A minibinder against an Alteromonadaceae sulfotransferase

The surface that the binder covers is a patchwork of loops and neighbouring helices on a sulfotransferase family protein from Alteromonadaceae. It offers aromatic side chains, charges of both signs, small polar residues and exposed backbone. The binder, a 77-residue helical miniprotein, meets it with parts of four helices and their connecting loops. All the structures and binding outcomes described here come from computation, and none has been measured.

Target sequence: MRIIFHFGPPKTGTSAIQKWLSSNTKWLVSQGVHYPQHSLDQNGVSSGNLRSVFSGDKGEFEFSPNLYQREIEKAQQNNCHTLLFSSEFFFRNIELISQNVPAAEFVGYIRFGLETLQSSYNQAVKRHGRTALFAPASHTQSTLTTLSSKIDVVGEGRFILRPYHKSLFVKGSLVPDFLEAIGVDASEVDTSVGRVNPSYSIEAIEVKRWFNQLPSASLQTRLDLALQGYGSGEAFSLLNDKEFETAKKRYMVQLNSFIDKHKIHRGKEFLTFCKTLANHPYKAQELSNAQFETVLKTIVADKKLTYTALYTAYRLAQKQQDNLTNPERIASLNKVVPGWIKLVAKCKAALASKSSGDSI

Starting binder sequence: MRKKLSDKELKREVRKFLFKEIDDPYFQQEIEDILNRYLNREISLEELKEKAKEKFGGYSKEWAKKFEKLLKILGRR

Backbone model:
Amino acid sequence: MRIIFHFGPPKTGTSAIQKWLSSNTKWLVSQGVHYPQHSLDQNGVSSGNLRSVFSGDKGEFEFSPNLYQREIEKAQQNNCHTLLFSSEFFFRNIELISQNVPAAEFVGYIRFGLETLQSSYNQAVKRHGRTALFAPASHTQSTLTTLSSKIDVVGEGRFILRPYHKSLFVKGSLVPDFLEAIGVDASEVDTSVGRVNPSYSIEAIEVKRWFNQLPSASLQTRLDLALQGYGSGEAFSLLNDKEFETAKKRYMVQLNSFIDKHKIHRGKEFLTFCKTLANHPYKAQELSNAQFETVLKTIVADKKLTYTALYTAYRLAQKQQDNLTNPERIASLNKVVPGWIKLVAKCKAALASKSSGDSI
Amino acid sequence: MRKKLSDKELKREVRKFLFKEIDDPYFQQEIEDILNRYLNREISLEELKEKAKEKFGGYSKEWAKKFEKLLKILGRR
């Protein structure tokens, strides 16, 4: 039985691959592939198959031979010749997985580091509380260097490495390319794929980045969902042309060194495509107070967020105004919220204070 | 903590910290890579602390508490 771990790394379409795999498990069984069920986080985002082979709590995850053996047994019961696991969390655990599963093969995509700079920053703002401006000179992606070290430890022959570039994908599509990489005939697979976790517009980045200063996980989750899809979806760059060319030179050295050392499917063609990569139109991280207000009014008008949530944010921002960048946005936030919403909130607070003890 | 940590123990404690406090696999890997450079004698402990401070510094003030926890772990060397 082949045992395959798709490790990502992050920003190589792992969510899109995992969504397709989890939606097509019966078809995969018909191809002799067992793919375990996912578990979801609070935002409906999957960690993939992490819990199929690892047990414990956050910070204490360990490889579980018992969970792994259970998935082998399920694969055998379905007459599968391949057991496939997928999770971005496998990347940092490749060595541990290799030690526990000597037969494991590791499948992953190689993305040009320059292209991951903005997407990693976007994800940090969107999901991880980033408050600072984008700083390409000080922002280093070490994914290829890290992967190279893991290949050296585990062995070249245990890795299947494919370029992350649409012109090099089988049928021009990520999912068919992934299936072919693991030995599954993708000739009949539909190339149509829905959008998953869209990138923020510049306006969404700047709104979210400001709100990330506020101490409320539930607010940040709701705001992220509300900001998804805001704006035109136009491609843009946070790198001006000088920064882009400087970063491109740096990442071309990194990629060329990796491809010279390791076996990559169509690696020379990938180098050629990366060398000719052009910048998108630059957008500075500048948002006026009027634009800030417009974004907030729009997401409320689209029923993606409430004025009550914005007023709660206003109250949190007031409590820490001496510690905020762009503190003038506190006034903008207050201006967006209708007076009757503020009155209702004040009445509810007064009634709660008159009750003996807090309900919770 | 009174006890000094070995290289293996330090790596384990930093990984536990990262999984518990950080929900970003990229950020986790970047800190672990910097730690590995220190463990491989490529950079000093002070250089490790400075590089980590830079990575944490782009987040809200709550992250200062996370960085202090990391410094306490590193201080056991």

In the starting model, the binder's first helix lies against target G59, E60, R92 and N93. Its second helix runs from target P10 and K11 across to R92, S142 and T146. The end of its third helix and the following loop meet the target loop from G129 to A132, while its fourth helix reaches target P215 and N323. Each variant makes one substitution in the reference, meaning the best design so far, and is judged against it. The starting design is the first reference.

1. S60->T changes a serine in the loop before the binder's fourth helix, where it grazes target G129, T131, N212 and Q213. The S60->T variant is predicted to lose a great deal of affinity, and the reference stays. No reliable bound pose emerges, so there are no new contacts to inspect. Threonine keeps the hydroxyl but adds a methyl group right beside the backbone, and that branch may crowd the target or disturb the shape of the binder's loop.

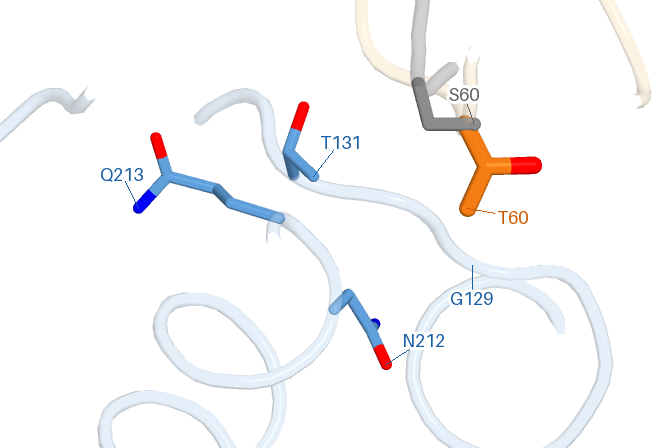
S60->T is shown with target G129, T131, N212 and Q213, with the old side chain gray, the new one orange and target residues blue, as in all the close-ups. Throughout, dashed lines are the polar contacts of just the one model drawn; the discussion ignores those that don't recur across predictions.

2. E30->L replaces a glutamate on the binder's second helix that only brushes target T140 and Q141. E30->L is likely a major setback for binding and is not kept. The variant cannot be placed on the target with confidence. Such light contacts do not account for so large an effect, though a greasy side chain may be poorly suited to this polar edge of the site.

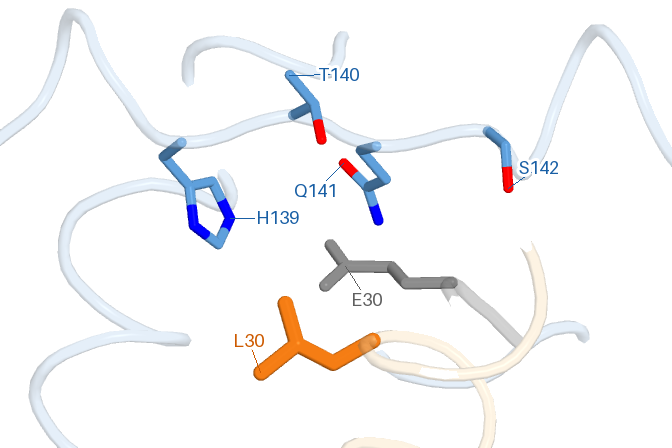
E30->L is shown with target H139, T140, Q141 and S142.

3. Q29->D alters the neighbouring binder position, where glutamine rests against target F91 and T146. If Q29->D is introduced, the predicted verdict for binding is severe impairment, so the reference is unchanged. Again there is no dependable pose. Aspartate is shorter, negatively charged and less comfortable in a helix. It probably cannot fill the same space, and it would pay a price for shedding water beside an aromatic ring.

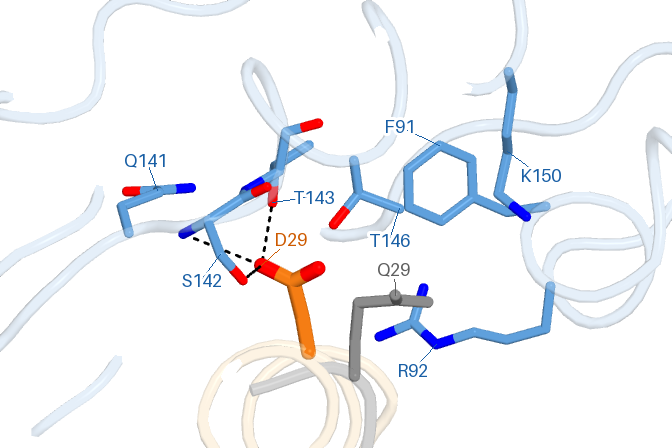
Q29->D is shown with target F91, R92, S142, T143 and T146 among the surrounding residues.

4. E32->K reverses a charge on the binder's second helix, where glutamate forms a salt bridge with target R92. Incorporating E32->K is expected to reduce affinity, and it is set aside. The lysine only skims target S142 and T146, and the binder shifts. Binder Y26 leaves target P10 and K11 and gains contact with A124 and H139. The likely cause is that an attraction to R92 has become a repulsion, with effects that spread along the helix.

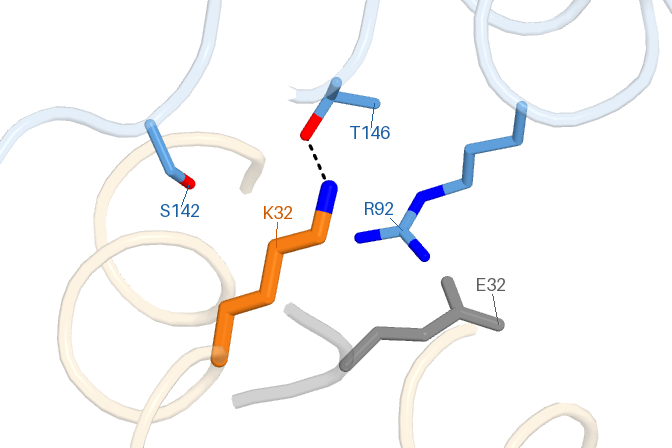
E32->K is shown with target R92, S142 and T146.

5. E62->M changes a glutamate on the binder's fourth helix that lies against target P215. The E62->M variant loses affinity in the prediction and is dropped. Methionine might seem a natural partner for a proline ring, but it loses that contact and makes only a glancing one with target A217. Farther off, binder Y26 loses its hydrogen bond to the backbone of target P10, although binder F27 gains packing on target H128. The added hydrophobic surface seems to find little to bury itself against.

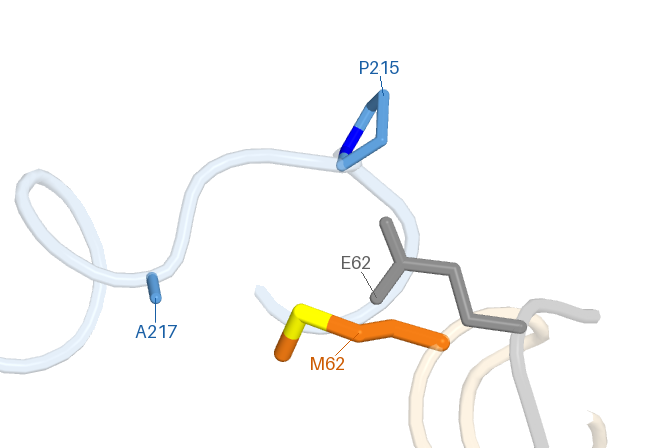
E62->M is shown with target P215 and A217.

6. Q28->Y replaces a glutamine on the binder's second helix that both packs against and hydrogen-bonds to target R92. Q28->Y is likely a setback for binding, and the reference holds. Tyrosine still lies against the arginine, but the hydrogen bond is gone, as is the one from binder Y26 to the target P10 backbone. Aromatic rings often pair well with arginine, yet here the ring appears to be a poor trade for a well-placed amide.

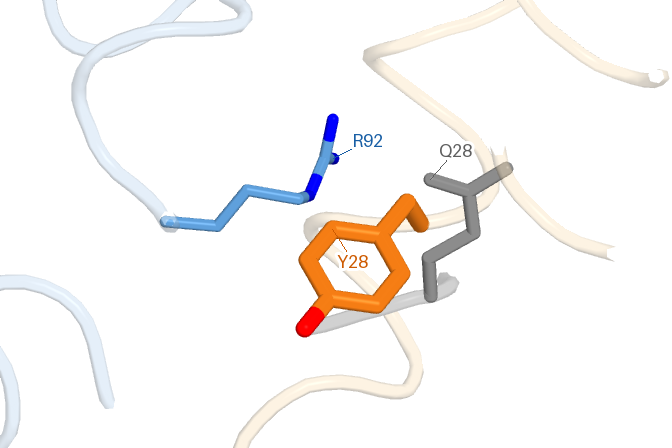
Q28->Y is shown with target R92.

7. S60->N returns to the binder serine that sits loosely by target G129, T131, N212 and Q213. With S60->N introduced, the computed verdict for binding is improvement, and this variant becomes the reference. The backbone of binder N60 now hydrogen-bonds to the backbone of target G129, and the residue also bonds to the backbone of target N212. Elsewhere, binder Q29 gains a hydrogen bond to target T143. Asparagine is compact and polar and, unlike threonine, does not branch next to the backbone. That probably lets the loop settle where it can link these separate stretches of the target.

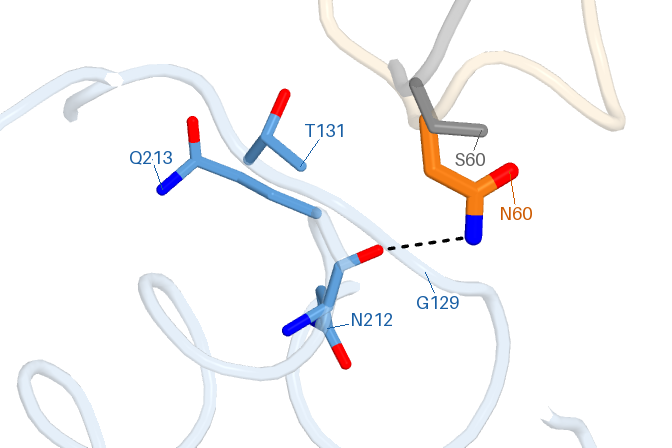
S60->N is shown with target G129, T131, N212 and Q213.

8. E30->M revisits binder E30, which in the new reference hydrogen-bonds to target H139. Incorporating E30->M is predicted to reduce affinity, so glutamate stays. Methionine makes no lasting contact with the target, and the bond between binder Q29 and target T143 disappears too. Both leucine and methionine have now fared poorly here, which suggests that this edge prefers a polar side chain able to accept a hydrogen bond.

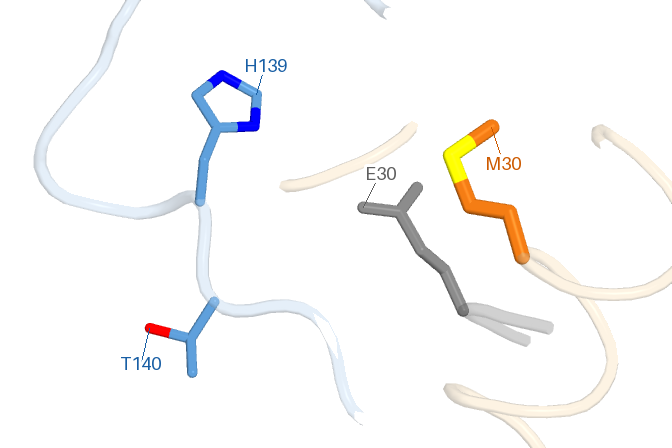
E30->M is shown with target H139 and T140.

9. K16->S shortens a lysine on the binder's first helix that lies across target G59 and E60. The K16->S variant is expected to keep about the same affinity, and the reference retains its lysine. Serine makes only faint contact with the same residues. Lysine beside glutamate looks valuable, and the starting model does show a salt bridge there, but the current reference has only packing. This contact apparently contributes little.

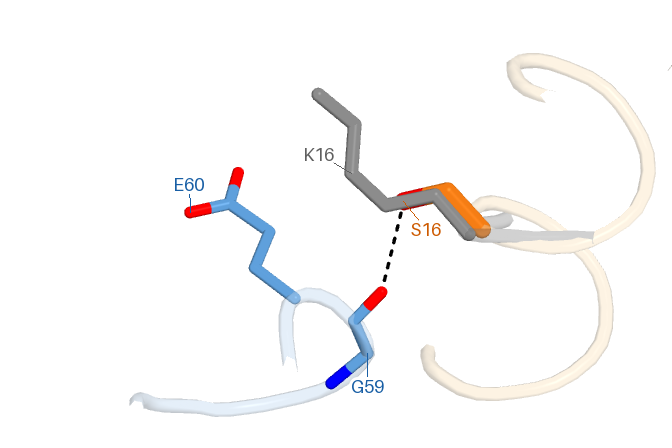
K16->S is shown with target G59 and E60.

10. Y59->L replaces the binder loop tyrosine that nestles against target A124, H128, G129 and R130. Y59->L is likely a setback for binding and is not carried forward. Leucine keeps only the packing on R130, and the binder moves. Binder Y26 loses contact with target S120, while binder D24 picks up a hydrogen bond to target H128. Leucine is hydrophobic but shorter and not flat, so it probably cannot span the surface that the ring covers.

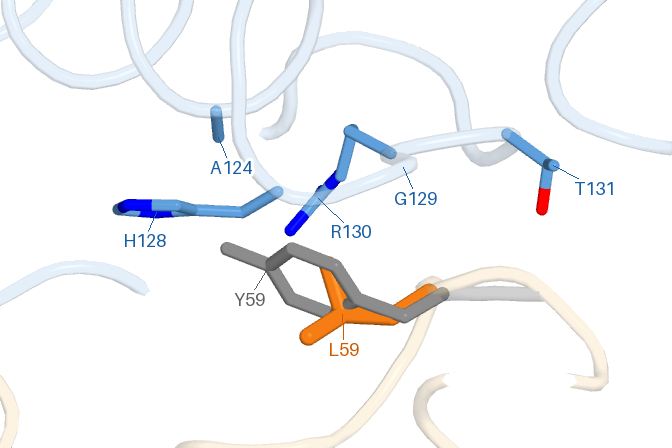
Y59->L is shown with target A124, H128, G129, R130 and T131.

11. G58->Q adds a side chain at the end of the binder's third helix, where glycine uses its backbone to hydrogen-bond with target T131 and A132. If G58->Q is introduced, the modelled verdict for binding is improvement, and the new reference carries S60->N + G58->Q. The backbone bonds all survive, while the glutamine packs against target R130 and A132 and hydrogen-bonds to R130. Binder F19 gives up its packing on target R92. The gain probably comes from adding side-chain contacts without disturbing the backbone pairing, and glutamine may also steady the helix better than glycine does.

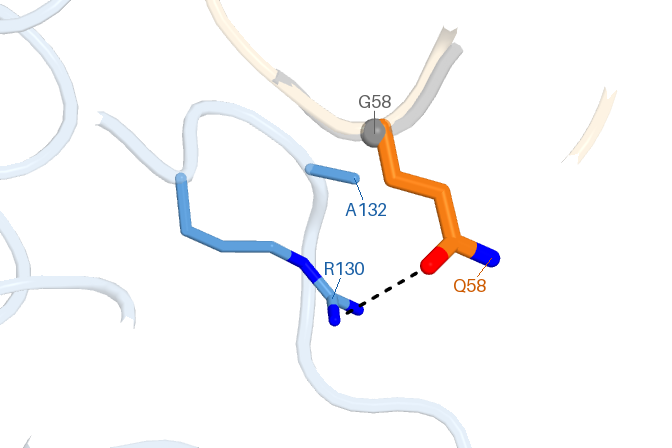
G58->Q is shown with target R130 and A132.

12. N60->Y puts a large ring in place of the binder asparagine that bonds to the backbones of target G129 and N212. Incorporating N60->Y is predicted to reduce affinity sharply, so asparagine remains. The variant has no trustworthy bound pose. Taken with the threonine result, this suggests a confined position that accepts serine or asparagine but has little room for an early branch or a bulky ring.

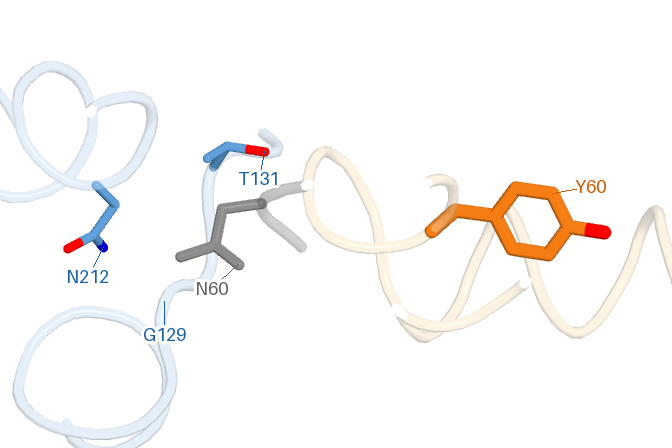
N60->Y is shown with target G129, T131 and N212, with the variant laid onto the earlier design's pose.

13. D33->N removes the charge from an aspartate on the binder's second helix that hydrogen-bonds to target S142. The D33->N variant keeps roughly the same predicted affinity and does not displace the reference. Asparagine is left just in touch with S142, while binder Q29 gains a hydrogen bond to the backbone of target T143. One polar contact may offset the other, and the negative charge seems dispensable.

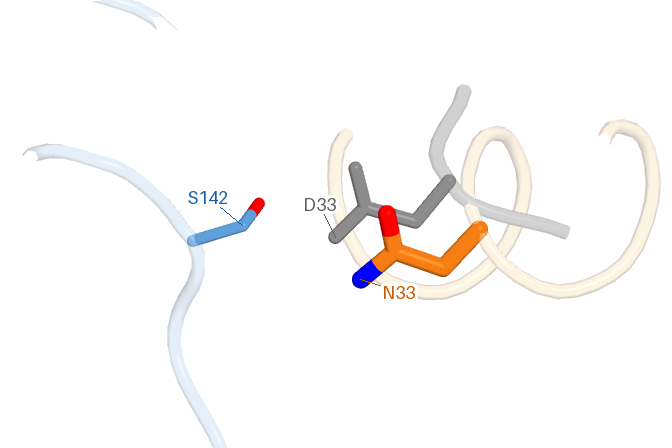
D33->N is shown with target S142.

14. Y59->Q tests a polar side chain in place of the binder ring that lies on target A124, H128, G129 and R130. Y59->Q is likely a serious setback for binding, and tyrosine is retained. Glutamine packs on R130 and hydrogen-bonds to the H128 backbone, and its own backbone bonds to target T131. However, the rest of the ring's packing is lost, along with binder W63's bond to the H128 backbone and binder D23's salt bridge to target K58. New hydrogen bonds do not appear to compensate for a broad packed surface.

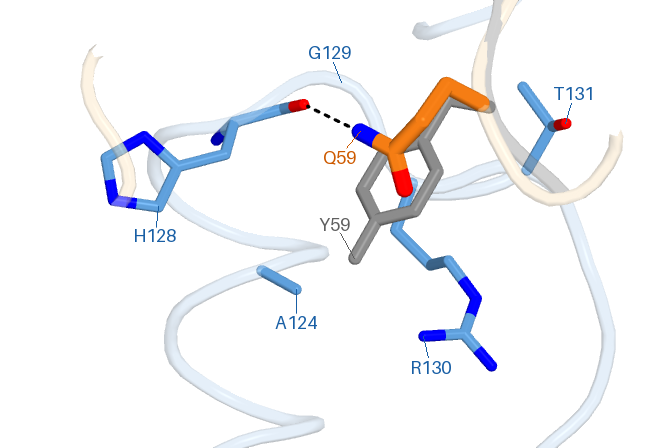
Y59->Q is shown with target A124, H128, G129, R130 and T131.

15. Y59->S trims the same binder tyrosine, with its packing on target A124 and H128 to R130, down to a small hydroxyl side chain. If Y59->S is introduced, the expected verdict for binding is severe impairment, and the reference stands. No convincing pose is found. The series suggests that this position needs nonpolar bulk: leucine supplies some of it, whereas glutamine and serine are more polar and cost much more.

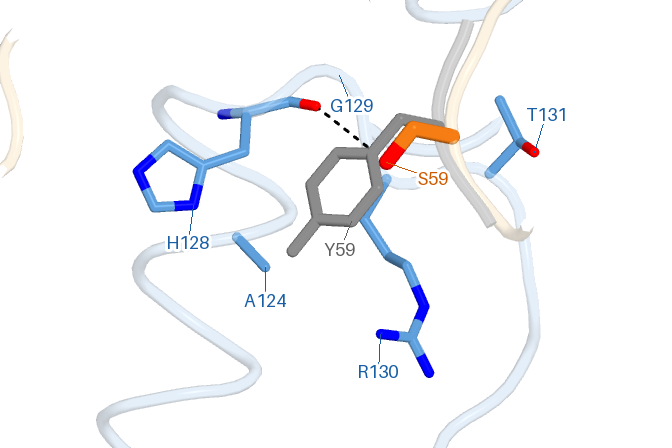
Y59->S is shown with target A124, H128, G129, R130 and T131.

16. L18->Q changes a leucine on the binder's first helix that has no persistent contact with the target. Incorporating L18->Q is predicted to reduce affinity greatly, and it is discarded. Glutamine just reaches target R92 and the pose shifts. Binder R15 loses its hydrogen bond to the R92 backbone, and binder D23 loses its salt bridge to target K58. The leucine probably belongs to the binder's hydrophobic core, where a polar replacement could unsettle the helices that present the binding residues.

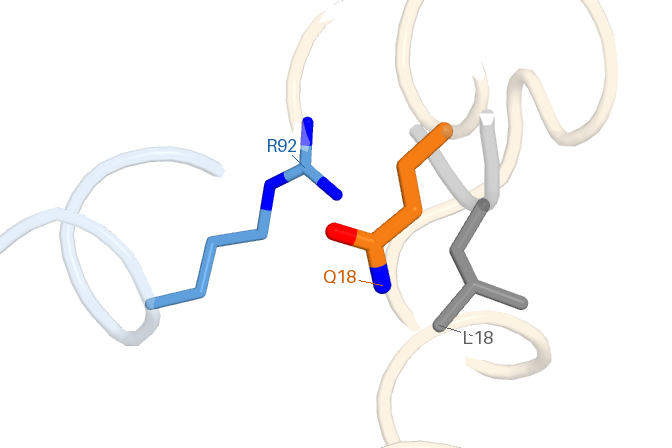
L18->Q is shown with target R92.

17. D23->E lengthens an acidic side chain in the loop between the binder's first and second helices, where it forms a salt bridge with target K58. The D23->E variant is predicted to keep about the same affinity, so the reference is unchanged. Glutamate loses the bridge and only brushes target H128. The bridge therefore seems to be worth little, and its loss is unlikely to be the main problem in Y59->Q or L18->Q.

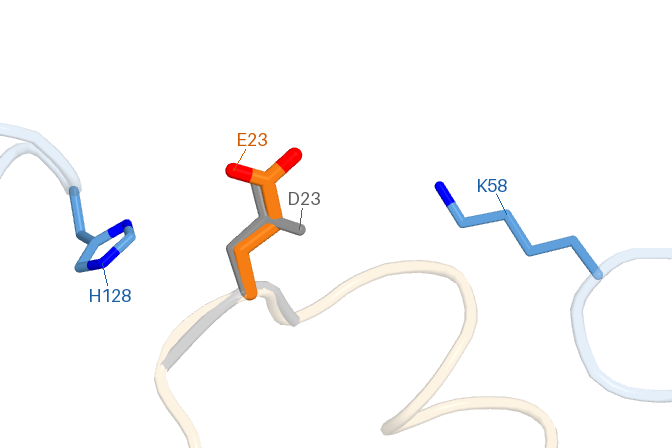
D23->E is shown with target K58 and H128.

The best design overall carries S60->N + G58->Q. It is predicted to bind far better than the starting design, and its interface is modelled with confidence.

Final binder sequence: MRKKLSDKELKREVRKFLFKEIDDPYFQQEIEDILNRYLNREISLEELKEKAKEKFGQYNKEWAKKFEKLLKILGRR

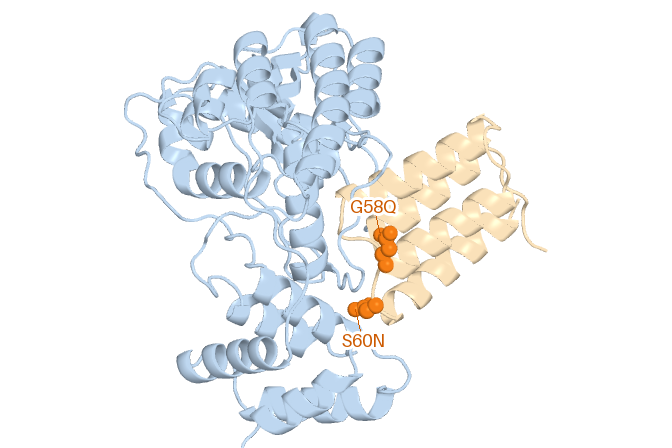
The whole final complex is shown with the target pale blue, the binder pale orange and the side chains that differ from the start as orange spheres.

The predictions favor a binder that fits closely along target H128 to A132, with binder positions 58 to 60 carrying that fit. Position 58 does well with a glutamine that reaches target R130 while keeping its backbone paired with T131 and A132. Position 59 wants the broad ring of tyrosine, and smaller or more polar residues are disfavored. Position 60 does best with a compact asparagine linking the backbones of target G129 and N212, and threonine and tyrosine are to be avoided there.

On the second helix, the predictions favor an amide at binder position 28 and an acid at 32, both facing target R92, with glutamine at 29 and glutamate at 30. They argue against tyrosine at 28, aspartate at 29, hydrophobic residues at 30 and a positive charge at 32. Binder L18 is best left hydrophobic, and E62 is preferred to methionine. Binder F19, P25, Y26 and W63 add packing in the final model, though no variant tests them. Binder positions 16, 23 and 33 tolerate the polar replacements tried, making them the likeliest places to allow variation.